The target was transcription initiation factor IIF subunit alpha, from Mesangiospermae.

Target sequence: MPPRGTQSSSRPGSTSGTPSSRAGSTSAAGPVTEEEIRAVLLQNAPVTTQDLVAKFKARLKSPEDKNAFAAILRRISKIQKTNGPNYVVLRDK

Starting nanobody binder, numbered sequentially rather than by an antibody scheme: EVQLVESGGGLVQAGGSLRLFCAASGFISGNGATAWLRQAPGKRREWVALIQPGGDTYYADSVKDRFTISRDNAKNTVSLQMNSLKPEDTAIYFCARRLPGGGALWGQGTQVTVSS

Here is the predicted structure of the unmutated complex.
Amino acid sequence: MPPRGTQSSSRPGSTSGTPSSRAGSTSAAGPVTEEEIRAVLLQNAPVTTQDLVAKFKARLKSPEDKNAFAAILRRISKIQKTNGPNYVVLRDK
Amino acid sequence: EVQLVESGGGLVQAGGSLRLFCAASGFISGNGATAWLRQAPGKRREWVALIQPGGDTYYADSVKDRFTISRDNAKNTVSLQMNSLKPEDTAIYFCARRLPGGGALWGQGTQVTVSS
């Protein structure tokens, strides 16, 4: 019985060219999601508008990404204006 | 590790009042903005009120004129006076305090139940 040329391999189809914690690829990040925005608003409450934009700036390159981000913010939050910094606050409706 | 601790929750009839307190379990340097948020059963957490370091206050429309946030600098506590309570105010109430350099401290929450 001739030997099989292929040993059984459990190689998953992963591309592991860069195992470092630095993200060299941006496609895995994708568009900013509502749950990501909620996590920032809860983890850092109260969050200023400047803090929020700085957190997501690298993922807001195209007008489409900016518009989608803004649409999510309008749905889940409001801007509370103050005599100092403005805050992004979560709302129910 | 310093944490915030909420207290003053409980059961109250509609139209009644409660006062919630938010205190740190230890020392926190500086004075940051403090917020109250709430989460009703089956709903997502929402903002209720905010007090800035300078004392200015801001409220969600649903609680404006019924709730009052205030700060006692001597005791380093923030409170939420809740008047004219309604069943829809039933929720777990959380306080959160902004830290220097970003981030926030949170409490574990206190239950408020308003019966009709």

Every structure and outcome here came from computational prediction, and none from a laboratory measurement.

## Trial 1: Position 58

We begin with Tyr58→Phe in the binder's CDR2, which was expected to hurt. The tyrosine had rested against target Gln80 and Thr82. Phenylalanine has the same ring without the hydroxyl, yet the variant could not be placed reliably on the target. That hydroxyl had no identified bonding partner, so the contacts did not explain the loss. The starting design remained the running best.

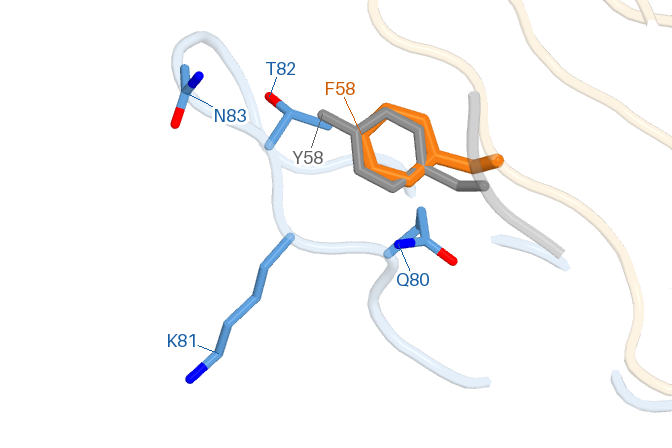
Tyr58→Phe near target Gln80 and Thr82, with the old side chain in gray, the new one in orange and target residues in blue. Throughout, dashed lines are the polar contacts of just the one model drawn; some don't hold up in repeat predictions, and the text doesn't count them.

## Trial 2: Position 50

Leu50→Asp, also in CDR2, gave a far poorer predicted binder and was dropped. The leucine had lain against target Pro46 and Tyr87; with aspartate, no dependable binding arrangement emerged. Those two rings offer a largely nonpolar surface, which probably suited a hydrocarbon side chain much better than a charge that must shed its water.

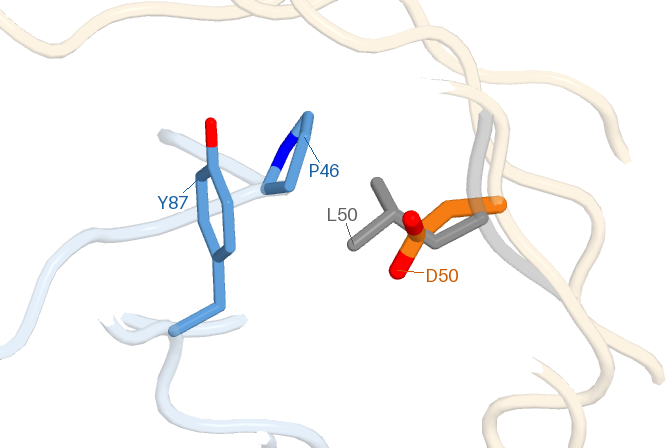
Leu50→Asp beside target Pro46 and Tyr87, with the variant overlaid on the earlier design's pose.

## Trial 3: Positions 28, 58 and 98

Together, Ile28→Thr, Tyr58→Phe and Arg98→Lys were expected to hurt, so the starting design stayed. Ile28, in CDR1, had no lasting target contact. Arg98, in CDR3, had leaned on target Pro46, hydrogen-bonded to its backbone and formed a salt bridge with target Asp51. The variant's placement was uncertain. Phe58 alone had already done similar harm, so we learned little about the other two.

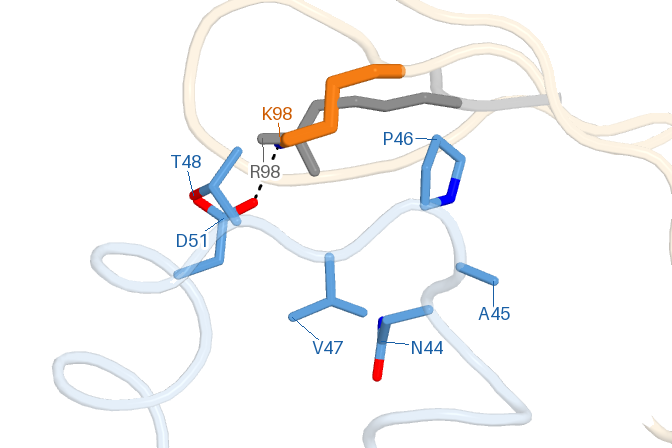
Arg98→Lys near target Pro46 and Asp51.

## Trial 4: Positions 52, 96 and 104

Next came Gln52→Thr in CDR2, with Ala96→Val and Ala104→Ser in CDR3. The result was a better predicted binder, and it became the running best.

Thr52 still touched target Thr82 but lacked glutamine's hydrogen bond to it. Val96 met target Ala45, as alanine had. Ser104 stayed against target Asn44 and added hydrogen bonding to the backbone of Asn44 and Ala45. Elsewhere, the backbone of binder Ser62 bonded to target Asp92, while binder Trp106 lost its hold on target Leu42 and Ala45. A small hydroxyl satisfying a loop's backbone was a plausible source of the gain, though no substitution was isolated.

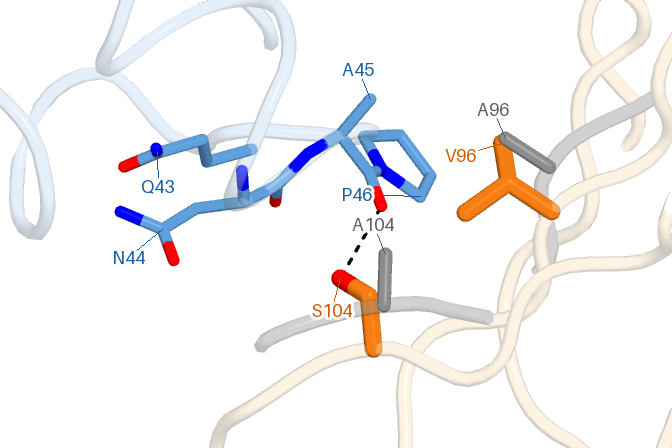
Ala104→Ser and Ala96→Val along target Gln43 to Pro46.

## Trial 5: Position 56

Asp56→Thr in CDR2 was expected to hurt and was not kept. Aspartate had hydrogen-bonded to target Asn83, whereas threonine made no steady contact, perhaps because its hydroxyl reached less far than the carboxylate. Other contacts shuffled: binder Asp61 gained a salt bridge with target Lys78, while binder Arg44 and Arg45 drew away from target Arg38 and Leu42.

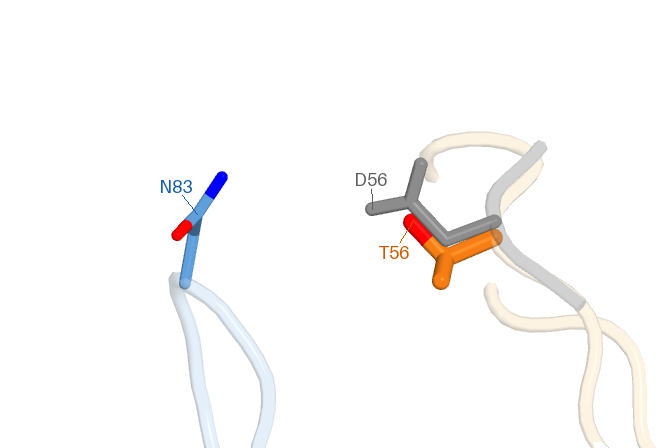
Asp56→Thr beside target Asn83.

## Trial 6: Position 98

With Arg98→Lys on its own, predicted binding was essentially unchanged, and the running best kept arginine. Lysine preserved both the salt bridge with target Asp51 and the hydrogen bond to the backbone of target Pro46, and it also lay against that proline. Apparently either long, positive side chain could serve.

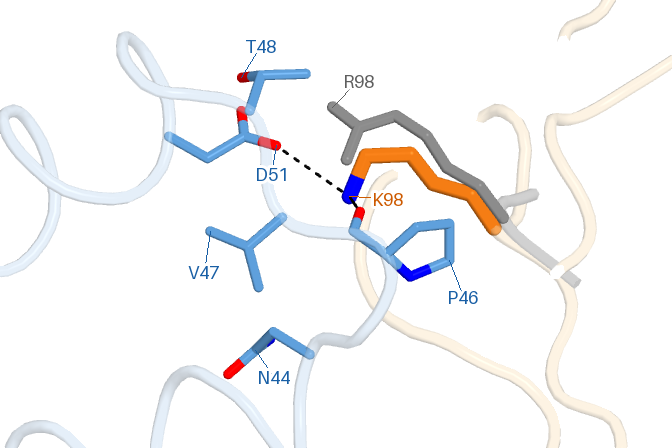
Arg98→Lys near target Pro46 and Asp51.

## Trial 7: Position 58

Tyr58→Phe returned, now in a binder carrying Thr52, Val96 and Ser104. This time it was expected to help, and it joined the running best.

The ring still rested on target Gln80 and Thr82. Around it, binder Thr52 moved from target Thr82 to Tyr87, and binder Leu37 met target Leu42 and Ala45, while binder Arg44 and Arg45 lost their packing. The ring's own contacts explained neither this outcome nor the first trial's. Notice that one substitution had opposite predicted effects in two backgrounds.

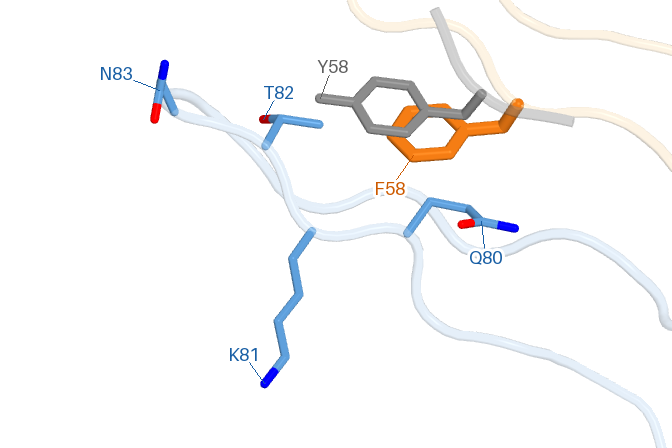
Tyr58→Phe near target Gln80 and Thr82.

## Trial 8: Positions 50, 58 and 98

Combining Leu50→Trp, Phe58→Asp and Arg98→Lys produced a much poorer predicted binder, which was discarded. No trustworthy pose was found. Tryptophan may have crowded target Pro46 and Tyr87, and aspartate removed the ring that had covered target Gln80 and Thr82. Since Lys98 alone had been neutral, suspicion fell on those two, without separating them.

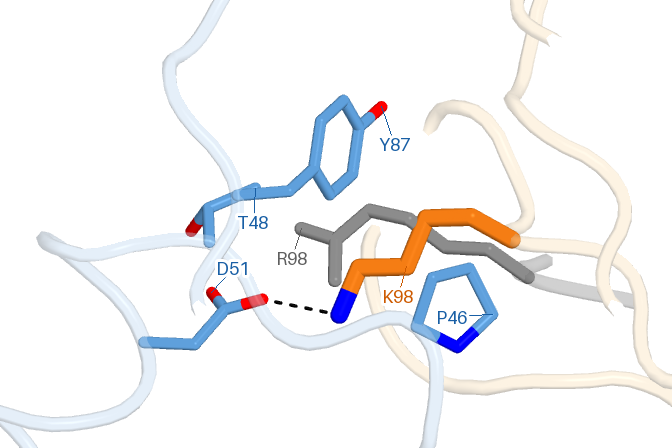
Arg98→Lys with target Pro46, Thr48, Asp51 and Tyr87.

## Trial 9: Positions 34 and 104

Thr34→Ser in CDR1, paired with Ser104→Ala, was expected to hurt badly, and neither was retained. Position 34 only grazed target Pro46, before and after. Alanine at 104, having no hydroxyl, lost the hydrogen bonding to the backbone of target Asn44 and Ala45 and merely brushed them. That seemed the likelier cause, although the two substitutions came together.

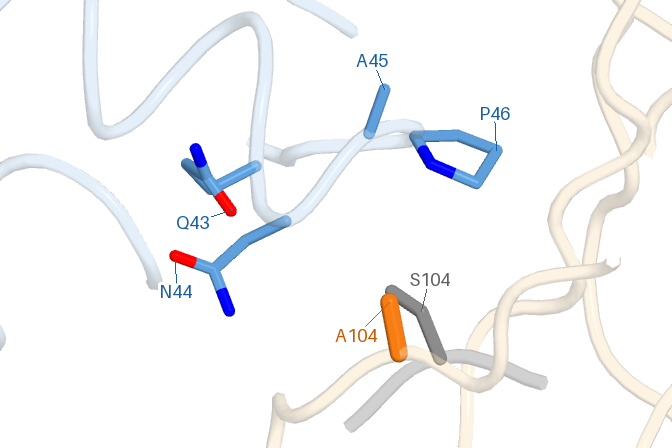
Ser104→Ala along target Gln43 to Pro46.

## Trial 10: Position 50

Leu50→His made a far poorer predicted binder, so leucine stayed. Histidine kept the contacts with target Pro46 and Tyr87 and even added a hydrogen bond to target Gln80, while binder Ala35 settled against Pro46. From contacts alone, you might have guessed a gain. As with aspartate, the cost of burying a polar group on this nonpolar patch may have dominated.

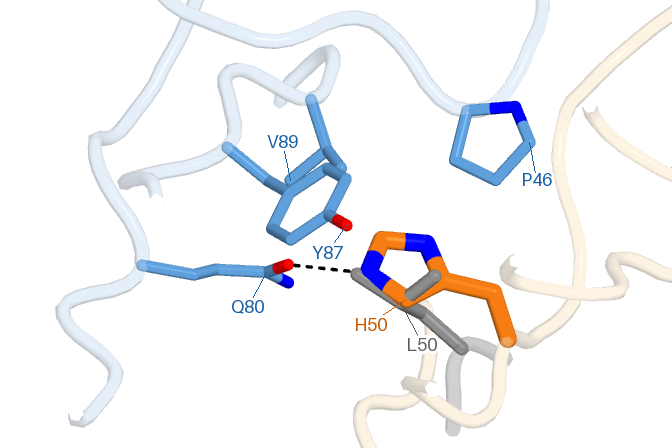
Leu50→His among target Pro46, Gln80, Tyr87 and Val89.

## Trial 11: Positions 57 and 103

Thr57→Gln in CDR2 and Gly103→Lys in CDR3 yielded a better predicted binder, and both were carried forward. Neither position held a steady target contact in the running best or in the variant, so the contacts offered no explanation. Replacing glycine could have restrained CDR3 next to Ser104, but that was conjecture.

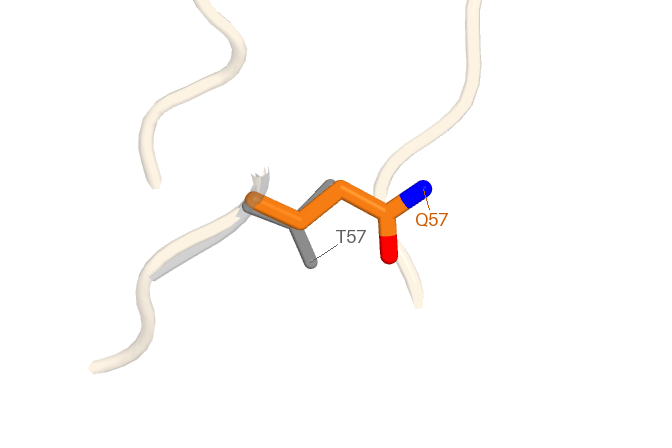
Thr57→Gln, with no target residue close enough to be drawn.

## Trial 12: Positions 50, 96 and 97

The trio Leu50→Asp, Val96→Ala and Arg97→Tyr was expected to hurt severely and was set aside. The variant found no convincing position on the target. In CDR3, Val96 had by then only skimmed target Ala45 and Pro46, and Arg97 had only skimmed Pro46. Asp50 had been very damaging alone, so charge against target Pro46 and Tyr87 could have sufficed.

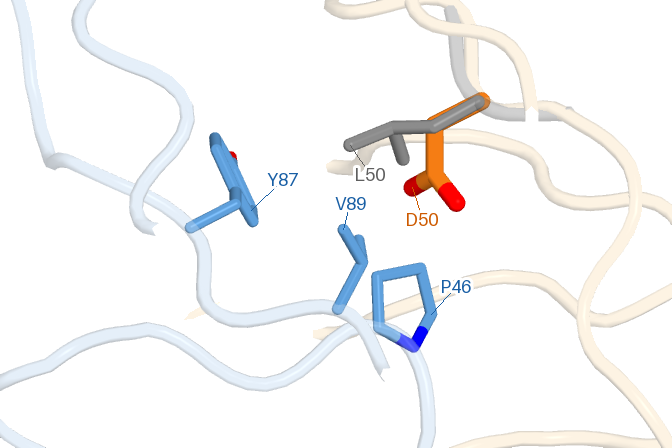
Leu50→Asp near target Pro46, Tyr87 and Val89, with the variant overlaid on the earlier design's pose.

## Trial 13: Positions 28, 32, 55 and 98

Here Ile28→Thr and Gly32→Ser in CDR1 arrived with Gly55→Asp in CDR2 and Arg98→Lys. The set was expected to help, and all four entered the running best.

The first three positions had no persistent target contact, before or after. Lys98, like arginine, lay along target Pro46 and Thr48 and paired with target Asp51. Binder Ala35 gained contact with Pro46, but it had done that in poorer variants too. The source of the gain remained unclear.

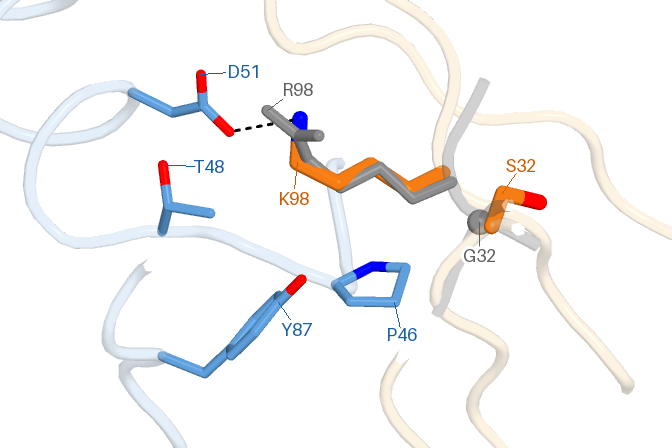
Arg98→Lys and Gly32→Ser with target Pro46, Thr48, Asp51 and Tyr87.

## Trial 14: Position 52

A much poorer predicted binder came from Thr52→Leu, and threonine was kept. Threonine had touched target Tyr87; leucine reached Gln80 as well, and the whole binder shifted. Binder Arg45 gained hydrogen bonds to target Gln43 and Asn44, but binder Leu37 left target Leu42, and binder Trp47 left target Val89. Leucine's forked, nonpolar bulk may have fitted badly where polar glutamine and threonine had been accommodated.

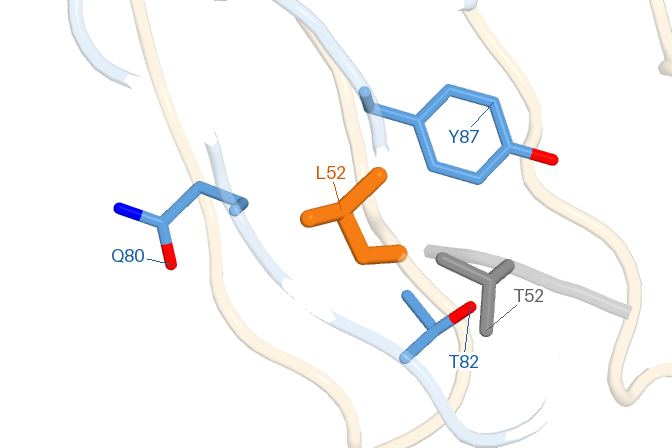
Thr52→Leu among target Gln80, Thr82 and Tyr87.

## Trial 15: Position 34

Thr34→Ala left predicted binding about level and was not adopted. Both side chains made only glancing contact with target Pro46. Nearby, binder Lys98 traded its salt bridge with target Asp51 for hydrogen bonds to the backbone of target Asn44 and Pro46. This tolerance at 34 strengthened the inference that losing Ser104 had driven the drop in trial 9.

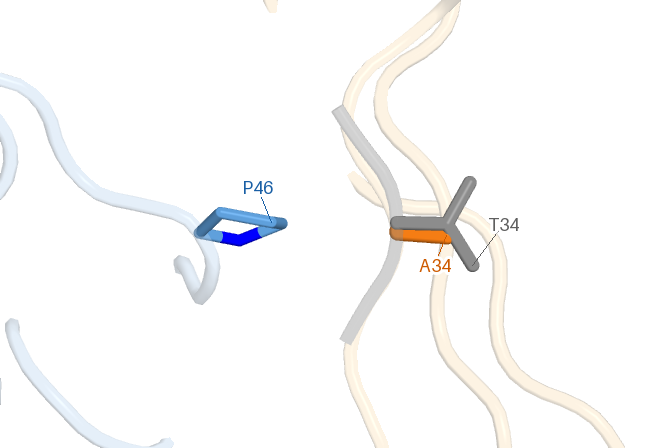
Thr34→Ala beside target Pro46.

## Trial 16: Positions 52, 58, 96 and 98

Thr52→Ser, Phe58→Asn, Val96→Ala and Lys98→Arg were jointly expected to hurt, and the running best stood. Ser52 touched target Thr82 instead of Tyr87. Asn58 kept target Gln80 but lost Thr82, which the ring had covered. Positions 96 and 98 held their contacts. Smaller side chains at 52 and 58 may have thinned the packing, though neither was tested alone.

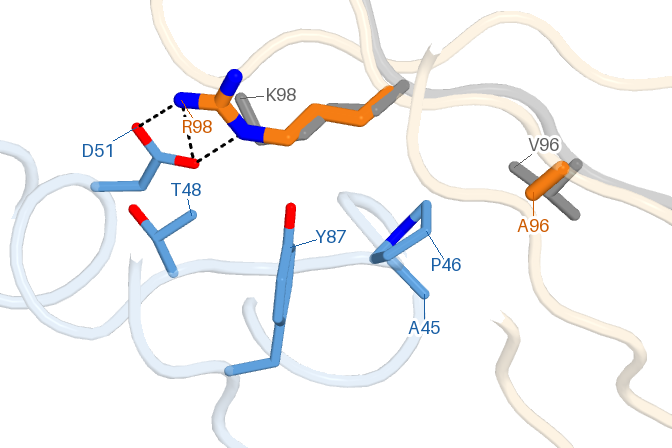
Lys98→Arg and Val96→Ala near target Ala45, Pro46, Thr48 and Asp51.

## The design and its target

The overall best came from trial 13. It was a far better predicted binder than the start, with a confidently modelled interface, and carried Thr28, Ser32, Thr52, Asp55, Gln57, Phe58, Val96, Lys98, Lys103 and Ser104.

Final sequence: EVQLVESGGGLVQAGGSLRLFCAASGFTSGNSATAWLRQAPGKRREWVALITPGDDQFYADSVKDRFTISRDNAKNTVSLQMNSLKPEDTAIYFCVRKLPGGKSLWGQGTQVTVSS

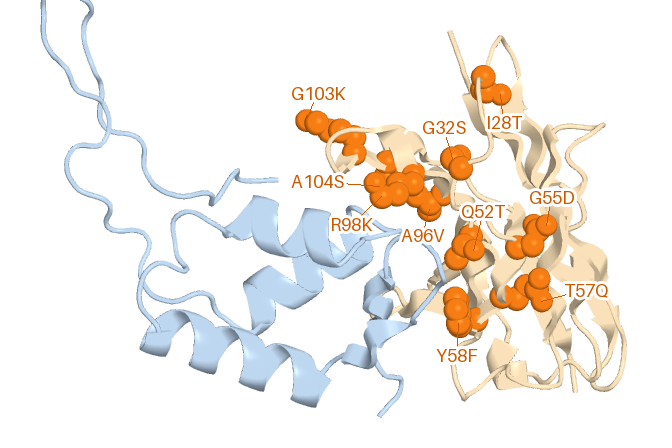
The whole final complex, with the target in pale blue, the binder in pale orange and side chains that differ from the start as orange spheres.

So what did this target want? The predictions favored nonpolar cover for target Pro46 and Tyr87, supplied by binder Leu50 with Ala33, Ala35 and Thr52 alongside. They favored a ring at binder position 58 over target Gln80 and Thr82, with phenylalanine ahead only in the later background, and aspartate over threonine at 56.

In CDR3, they favored serine at 104, bonding to the backbone of target Asn44 and Ala45, and either lysine or arginine at 98, facing target Asp51. The binder's framework contributed too, though it was never varied: Leu37 met target Leu42 and Ala45, Trp47 met Val89, Asp61 paired with Lys78, and Trp106 held Gln43.

The predictions argued against polar or charged side chains at 50 and leucine at 52. Less certainly, because these came in combinations, they disfavored tryptophan at 50, losing the ring at 58 and removing the hydroxyl at 104.